The target was a DinB-like domain-containing protein from Paenibacillaceae, possibly one domain of a longer chain: MSSIVEFEKLLYEIPKVINRIEDHEFMNKVSANKWSKQEILGHLCDSAVNNHSRFVRIILTDEPVSIDGYKQNEWIRIHDYQNNYSKSDLLALWIQLNKQILNVLRNASELDFNKQCILSDKRRVTLRWLFDDYLSHMLHHIKQIES

The starting design was a 72-residue minibinder: MTEVERDKQILAEAVAEVNVSPELAARLYEELGEEIAAGWRPDVSPKSGGSKKEYFKIRAEVIAKRLLEEAR

Folding the sequences together gives this model.
Amino acid sequence: MSSIVEFEKLLYEIPKVINRIEDHEFMNKVSANKWSKQEILGHLCDSAVNNHSRFVRIILTDEPVSIDGYKQNEWIRIHDYQNNYSKSDLLALWIQLNKQILNVLRNASELDFNKQCILSDKRRVTLRWLFDDYLSHMLHHIKQIES
Amino acid sequence: MTEVERDKQILAEAVAEVNVSPELAARLYEELGEEIAAGWRPDVSPKSGGSKKEYFKIRAEVIAKRLLEEAR
């Protein structure tokens, strides 16, 4: 799958982007109303955890799987990524979570990528659609980290 | 104008910035426009500081790369 090749490339390139940002800038919390770069990376770990579960569940069954959203701000609050993690430890976690996803998707068949799920807004979409959405969301937040 | 119409206008601006053929740009606009009309909303949060236009552009680029790879 072409998206898998792009994902693998991103797992190689994104750590370089993050490592080039000084720790004081990465940890800088400008206001309570805006995530720091550290919190954005934490959110990407939360996205990886939730989407790993979704991808596995879709592959496991032929019936469309219902997908729930999650409370993103509460997940950041509960984990307290700002205060409980170093940048290097959080990046290592992000890498391993996404390597796990990569392995799942590399093993998936073309038939698996056509399996469907039901979003919270009731739309039916495929695993392929959900993976494109996962990458789009990741890249959006990497852009925020780079800015 | 409606929120769907406003979002499609932003989508048109975003797709115009994607470096692809006019035919692929038209396909991206149509496909993502149908998603917006069906209720898809980009996950942009005031807390992250993201913009809707940038999200649309990134999504268009992800889809474009997949479609171009599949055509080879």

The site was a mostly helical face of the target. The binder's third helix lay along target residues R128 to H140 and reached S2 and E6. Its second helix and the following loop covered target R123 and W129, and that loop continued to target W35, Q72 and N73. All structures and outcomes described here were predicted by a model, not measured in an experiment.

Trial 1, A38W+S48W+E69W+E70Y, sharply reduced predicted binding. Binder A38 had rested on target R123, S48 on target W35 and E69 on target S2, while E70 only grazed target R128. The model could not place the variant reliably. Four large aromatics may have crowded the interface, but none could be blamed individually.

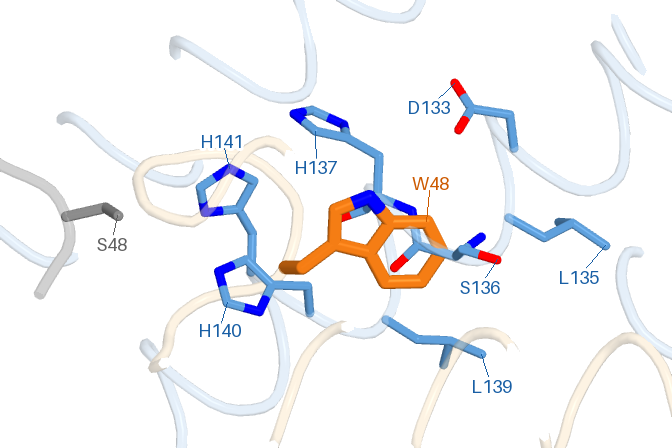
S48W overlaid on the parent's pose with target H137, H140 and H141, showing the old side chain in gray, the new one in orange and target residues in blue. The close-ups each come from a single predicted structure, whose polar contacts are dashed; only those that persist from model to model count as bonds in the text.

Trial 2, E35D, greatly improved predicted binding and became the parent sequence. In the binder's second helix, aspartate hydrogen-bonded to and packed against target W129, just as glutamate had. Elsewhere, binder K65 gained packing against target E6. A shorter side chain has less freedom to lose on binding, which may have helped, but the contacts did not explain so large a gain.

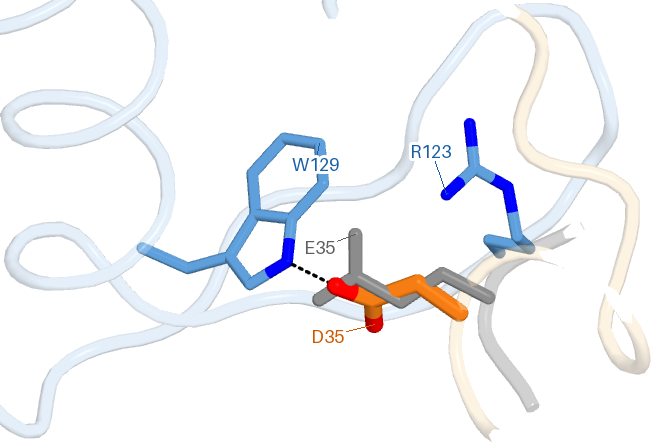
E35D with target R123 and W129.

With R27K+S45N+E54D in trial 3, computed binding went up again, and all three were carried forward. Binder position 27 made no lasting contact with either side chain. Neither had S45, in the loop, but N45 packed against target W35 and hydrogen-bonded to target Q72 and N73, a role suited to an amide that both donates and accepts. In the third helix, E54 had merely leaned on target K143, whereas D54 formed a salt bridge with it. Binder Y55 also gained a hydrogen bond to target D133 and packing against S136. The new polar pairings were a plausible cause, though their shares could not be separated.

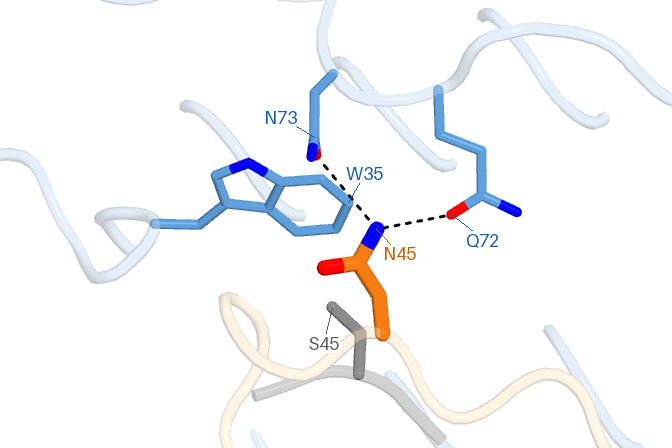
S45N with target W35, Q72 and N73.

Trial 4, K47L, made the binder much less likely to bind, by the model. Like lysine, leucine at this loop position packed against target N33, W35 and N73 and kept the backbone-to-backbone hydrogen bond with W35. The contacts therefore offered no explanation, although a branched hydrophobic group may sit poorly beside those asparagines.

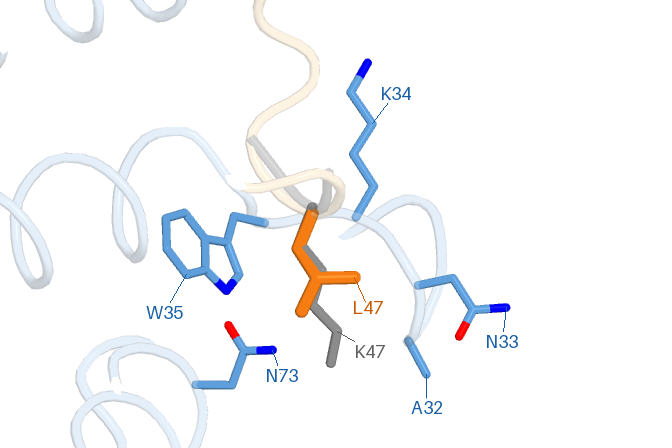
K47L with target N33, W35 and N73.

In trial 5, R59H sent computed binding steeply down. From the third helix, binder R59 had lain against target W129, D132, D133 and S136 and formed a salt bridge with D133. No dependable pose emerged with histidine. It is shorter and mostly uncharged, so in this parent sequence it probably could not make up for the lost salt bridge and reach.

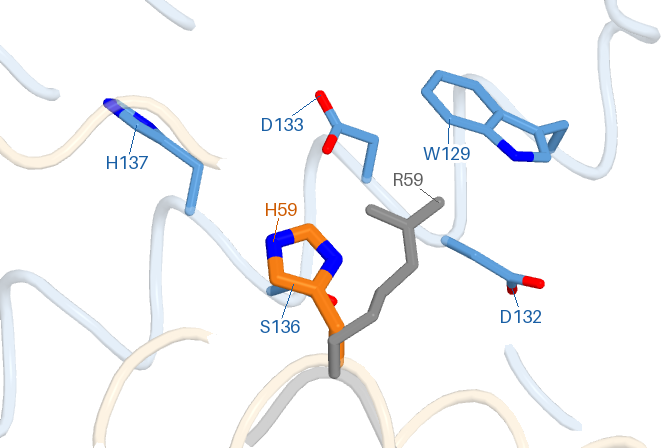
R59H overlaid on the parent's pose with target W129, D132, D133 and S136.

Trial 6 combined K47Y+G50I+Y55H+I58V, and predicted binding was severely reduced. Besides altering binder position 47, it put a branched side chain on a loop glycine that had skimmed target H140 and Q144. It also shrank two residues of the third helix: Y55, which had hydrogen-bonded to target D133 and packed against S136, H137 and H140, and I58, which had covered target S136, L139 and H140. The variant's placement was uncertain, and the cause remained unresolved.

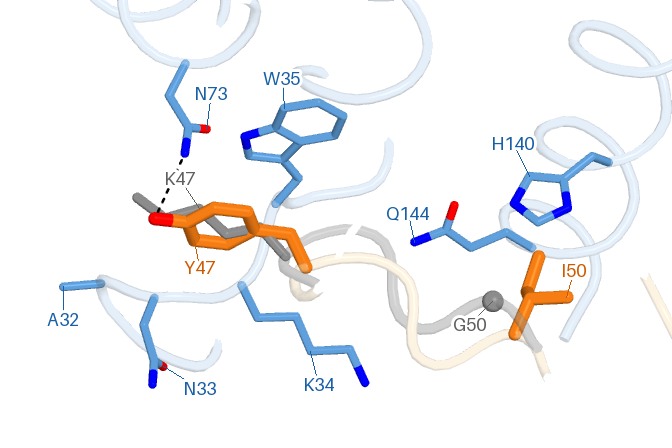
K47Y and G50I with target N33, W35, N73, H140 and Q144.

For K47H+D54N+E69A, in trial 7, computed binding went far down. Binder H47 kept lysine's contacts and added hydrogen bonds to target N73 and the backbone of N33, while A69 still touched target S2. Neutral N54, however, lost the salt bridge and only brushed target H140 and K143, and binder Y55 lost its packing against S136. The missing charge pair may have contributed. Extra hydrogen bonds evidently did not guarantee a better prediction.

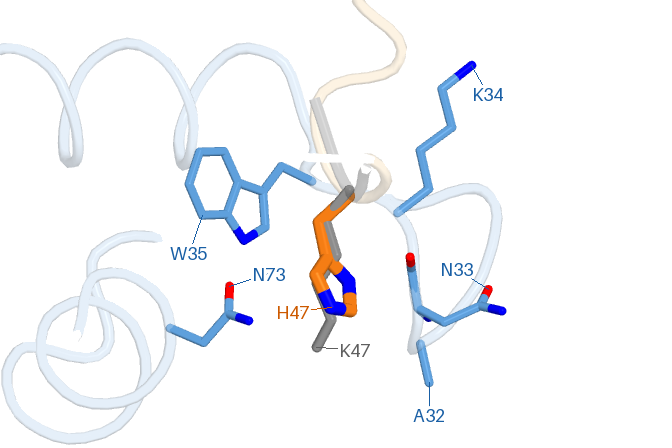
K47H with target N33, W35 and N73.

Trial 8, A38S+K47A+R59H+E69R, improved predicted binding and became the new parent sequence. Binder S38 rested on target R123 as alanine had. A47 gave up target N33 and N73 but kept its packing and backbone hydrogen bond with W35, suggesting that the long lysine was dispensable. H59 lost the D133 salt bridge and the contact with W129, but stayed against target D132, D133 and S136 and gained a hydrogen bond to S136. R69 touched target V5 as well as S2.

No single substitution could take the credit. R59H had been very costly alone, so its effect apparently depended on its companions. E69R, for instance, may have restored positive charge to a helix facing target E6, D132 and D133.

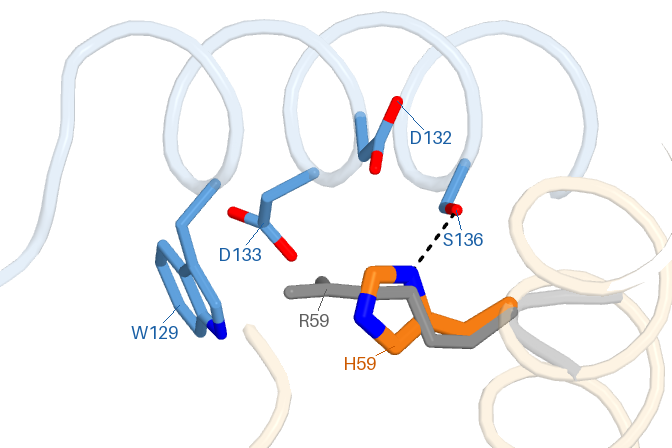
R59H with target W129, D132, D133 and S136.

W40I, in trial 9, reduced predicted binding. Binder W40, in the loop, had packed against target R123 and W129. Isoleucine kept both and added target L119, and binder D35 picked up packing against W129. Farther off, though, binder D43 and Y55 both lost packing against target H137, and D54 lost packing against K143. The broad indole, well suited to lying against an arginine and another tryptophan, may have helped seat the whole binder.

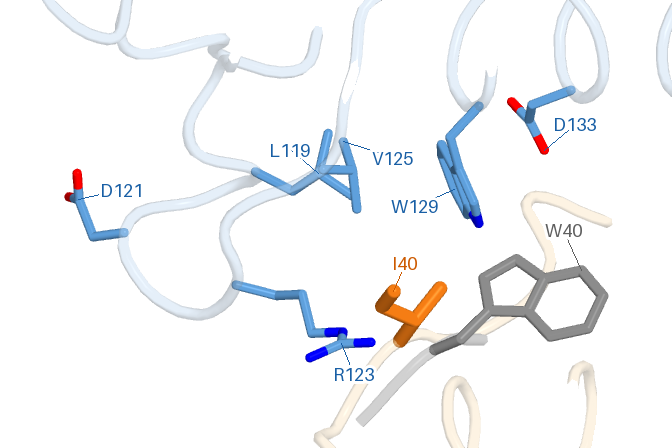
W40I with target L119, R123 and W129.

The model judged W40D+D43L+V44W+R69W, in trial 10, far less likely to bind. In the binder loop, an acid replaced the indole, leucine replaced an aspartate that had hydrogen-bonded to target Q72 and packed against H137, and tryptophan replaced a valine resting on target H140. R69, against target S2 and V5, also became a bulky aromatic. No convincing complex was predicted, and any of these changes could have contributed.

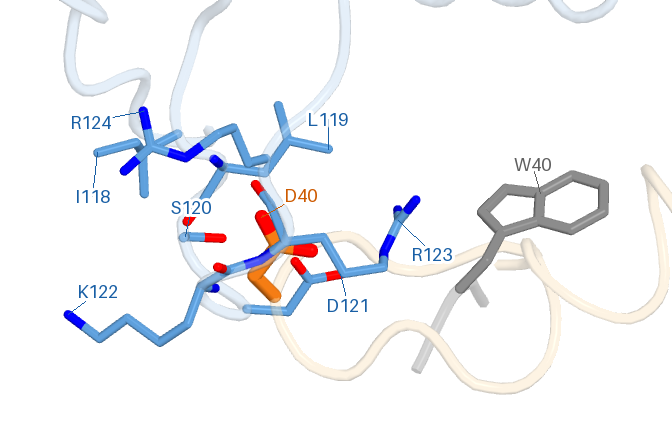
W40D overlaid on the parent's pose with target L119, D121 and R123.

Trial 11 was V44G alone, and computed binding dropped heavily. Binder V44 had packed only against target H140, yet without its side chain the model found no reliable pose. Glycine removes hydrophobic surface and frees the backbone, so it may also have loosened the loop that presented binder D43, N45 and A47.

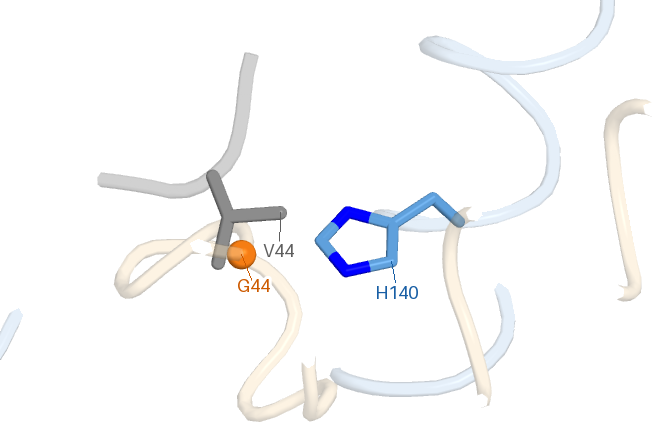
V44G overlaid on the parent's pose with target H140.

Predicted binding was greatly reduced by D43E+V62L+R66Q in trial 12. The first two substitutions lengthened binder side chains that already met the target, D43 at Q72 and H137, and V62 at D132 and S136. The third removed the charge from binder R66, which had packed against target R128 and D132 and formed a salt bridge with D132. Although each change looked modest, together they left the binder without a well-defined position.

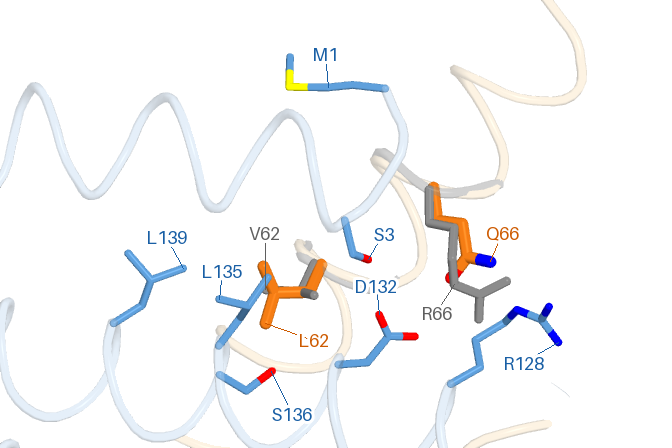
R66Q and V62L overlaid on the parent's pose with target R128, D132 and S136.

In trial 13, A47L+I63R+R66Y again took computed binding far down. Leucine replaced the binder alanine against target W35, arginine replaced an isoleucine that scarcely reached target D132, and tyrosine removed the charge at position 66. The pose was too uncertain to read new contacts. Leucine at 47 had already been costly in trial 4, and the lost salt bridge was another suspect.

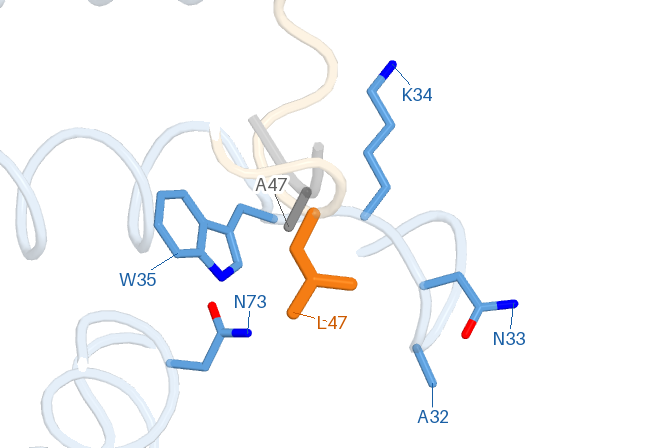
A47L with target N33, W35 and N73.

Trial 14, R66D by itself, left the binder much less likely to bind, by the model. Binder R66 had sat near the like charge of target R128, so an acid might have seemed a reasonable match. But aspartate could not keep the salt bridge with target D132 and would be expected to repel it, and no trustworthy pose resulted. Pairing with D132 apparently mattered more than avoiding R128.

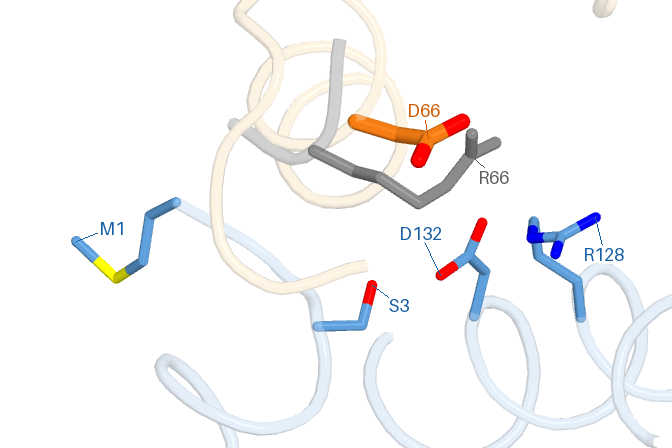
R66D overlaid on the parent's pose with target R128 and D132.

Trial 15, D35I+D43H+R66S, cut predicted binding sharply. Isoleucine could not make binder D35's side-chain hydrogen bond to target W129, histidine changed the group facing target Q72 and H137, and serine lacked the length and charge to form a salt bridge with target D132. With three separate polar contacts disturbed at once, the model could not settle on a complex.

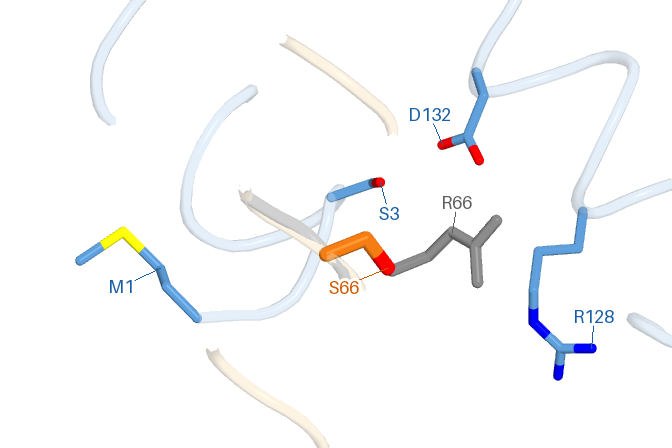
R66S with target R128 and D132.

With D43K+S48H+L68M+R69L in trial 16, computed binding fell a long way. The charge at binder position 43 was reversed, and a ring replaced S48, which in this parent sequence packed against target W35 and hydrogen-bonded to Q144. L68 had made no persistent contact, while R69 had touched target S2 and V5. The variant could not be positioned with confidence. Disruption of the loop was plausible, but was not tested separately.

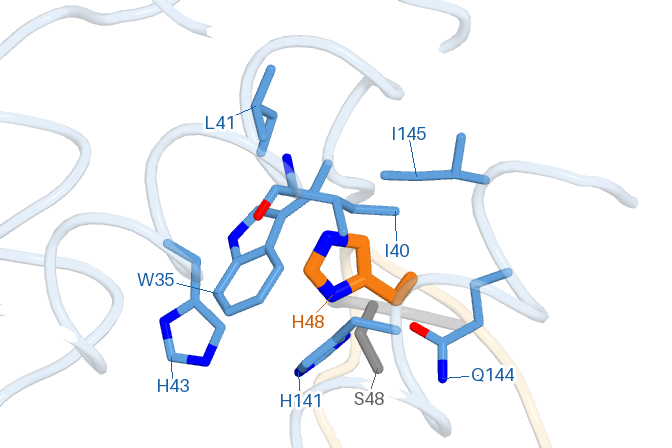
S48H overlaid on the parent's pose with target W35, H141 and Q144.

Trial 17, I58V, left predicted binding essentially unchanged and was not carried forward. Binder V58 kept isoleucine's packing against target S136 and L139 but exchanged H140 for K143, while binder D54 lost packing against K143. Either branched hydrophobic residue seemed to fill this spot adequately, which suggested that I58V was not the main problem in trial 6.

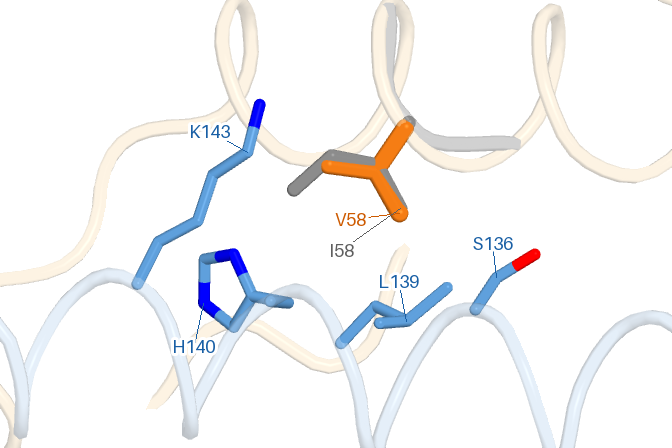
I58V with target S136, L139, H140 and K143.

The best design overall came from trial 8 and carried R27K+E35D+A38S+S45N+K47A+E54D+R59H+E69R. Its predicted binding was greatly improved over the start, and its interface was modelled with confidence.

Its sequence was: MTEVERDKQILAEAVAEVNVSPELAAKLYEELGEDIASGWRPDVNPASGGSKKDYFKIHAEVIAKRLLREAR

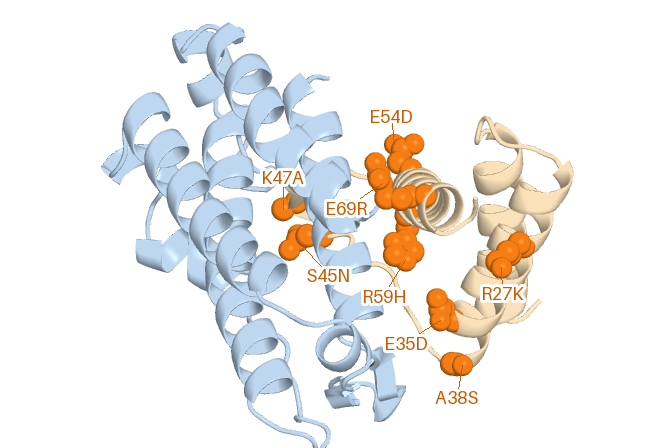
The whole final complex, with the target in pale blue, the binder in pale orange and side chains that differ from the start as orange spheres.

Against this target, the predictions favored a short acid at binder position 35 for target W129, tryptophan at 40 against target R123 and W129, valine at 44 against target H140, and arginine at 66 paired with target D132. Isoleucine or valine served at 58, over target L139. Each of these positions was tested by a single substitution.

With less direct evidence, the predictions favored a loop of compact residues: binder D43 and N45 hydrogen-bonding around target Q72 and N73, and A47 and S48 against target W35. Along the third helix, the best design set D54 against target K143, Y55 against D133, H137 and H140, V62 against D132, K65 against E6 and R69 against S2 and V5. Histidine at 59 was favored only together with A38S+K47A+E69R. The changes to avoid, by the model, were isoleucine at 40, glycine at 44, leucine at 47 and an acid at 66. Combinations that replaced D43, neutralized position 54 or 66, or added several bulky side chains also fared poorly.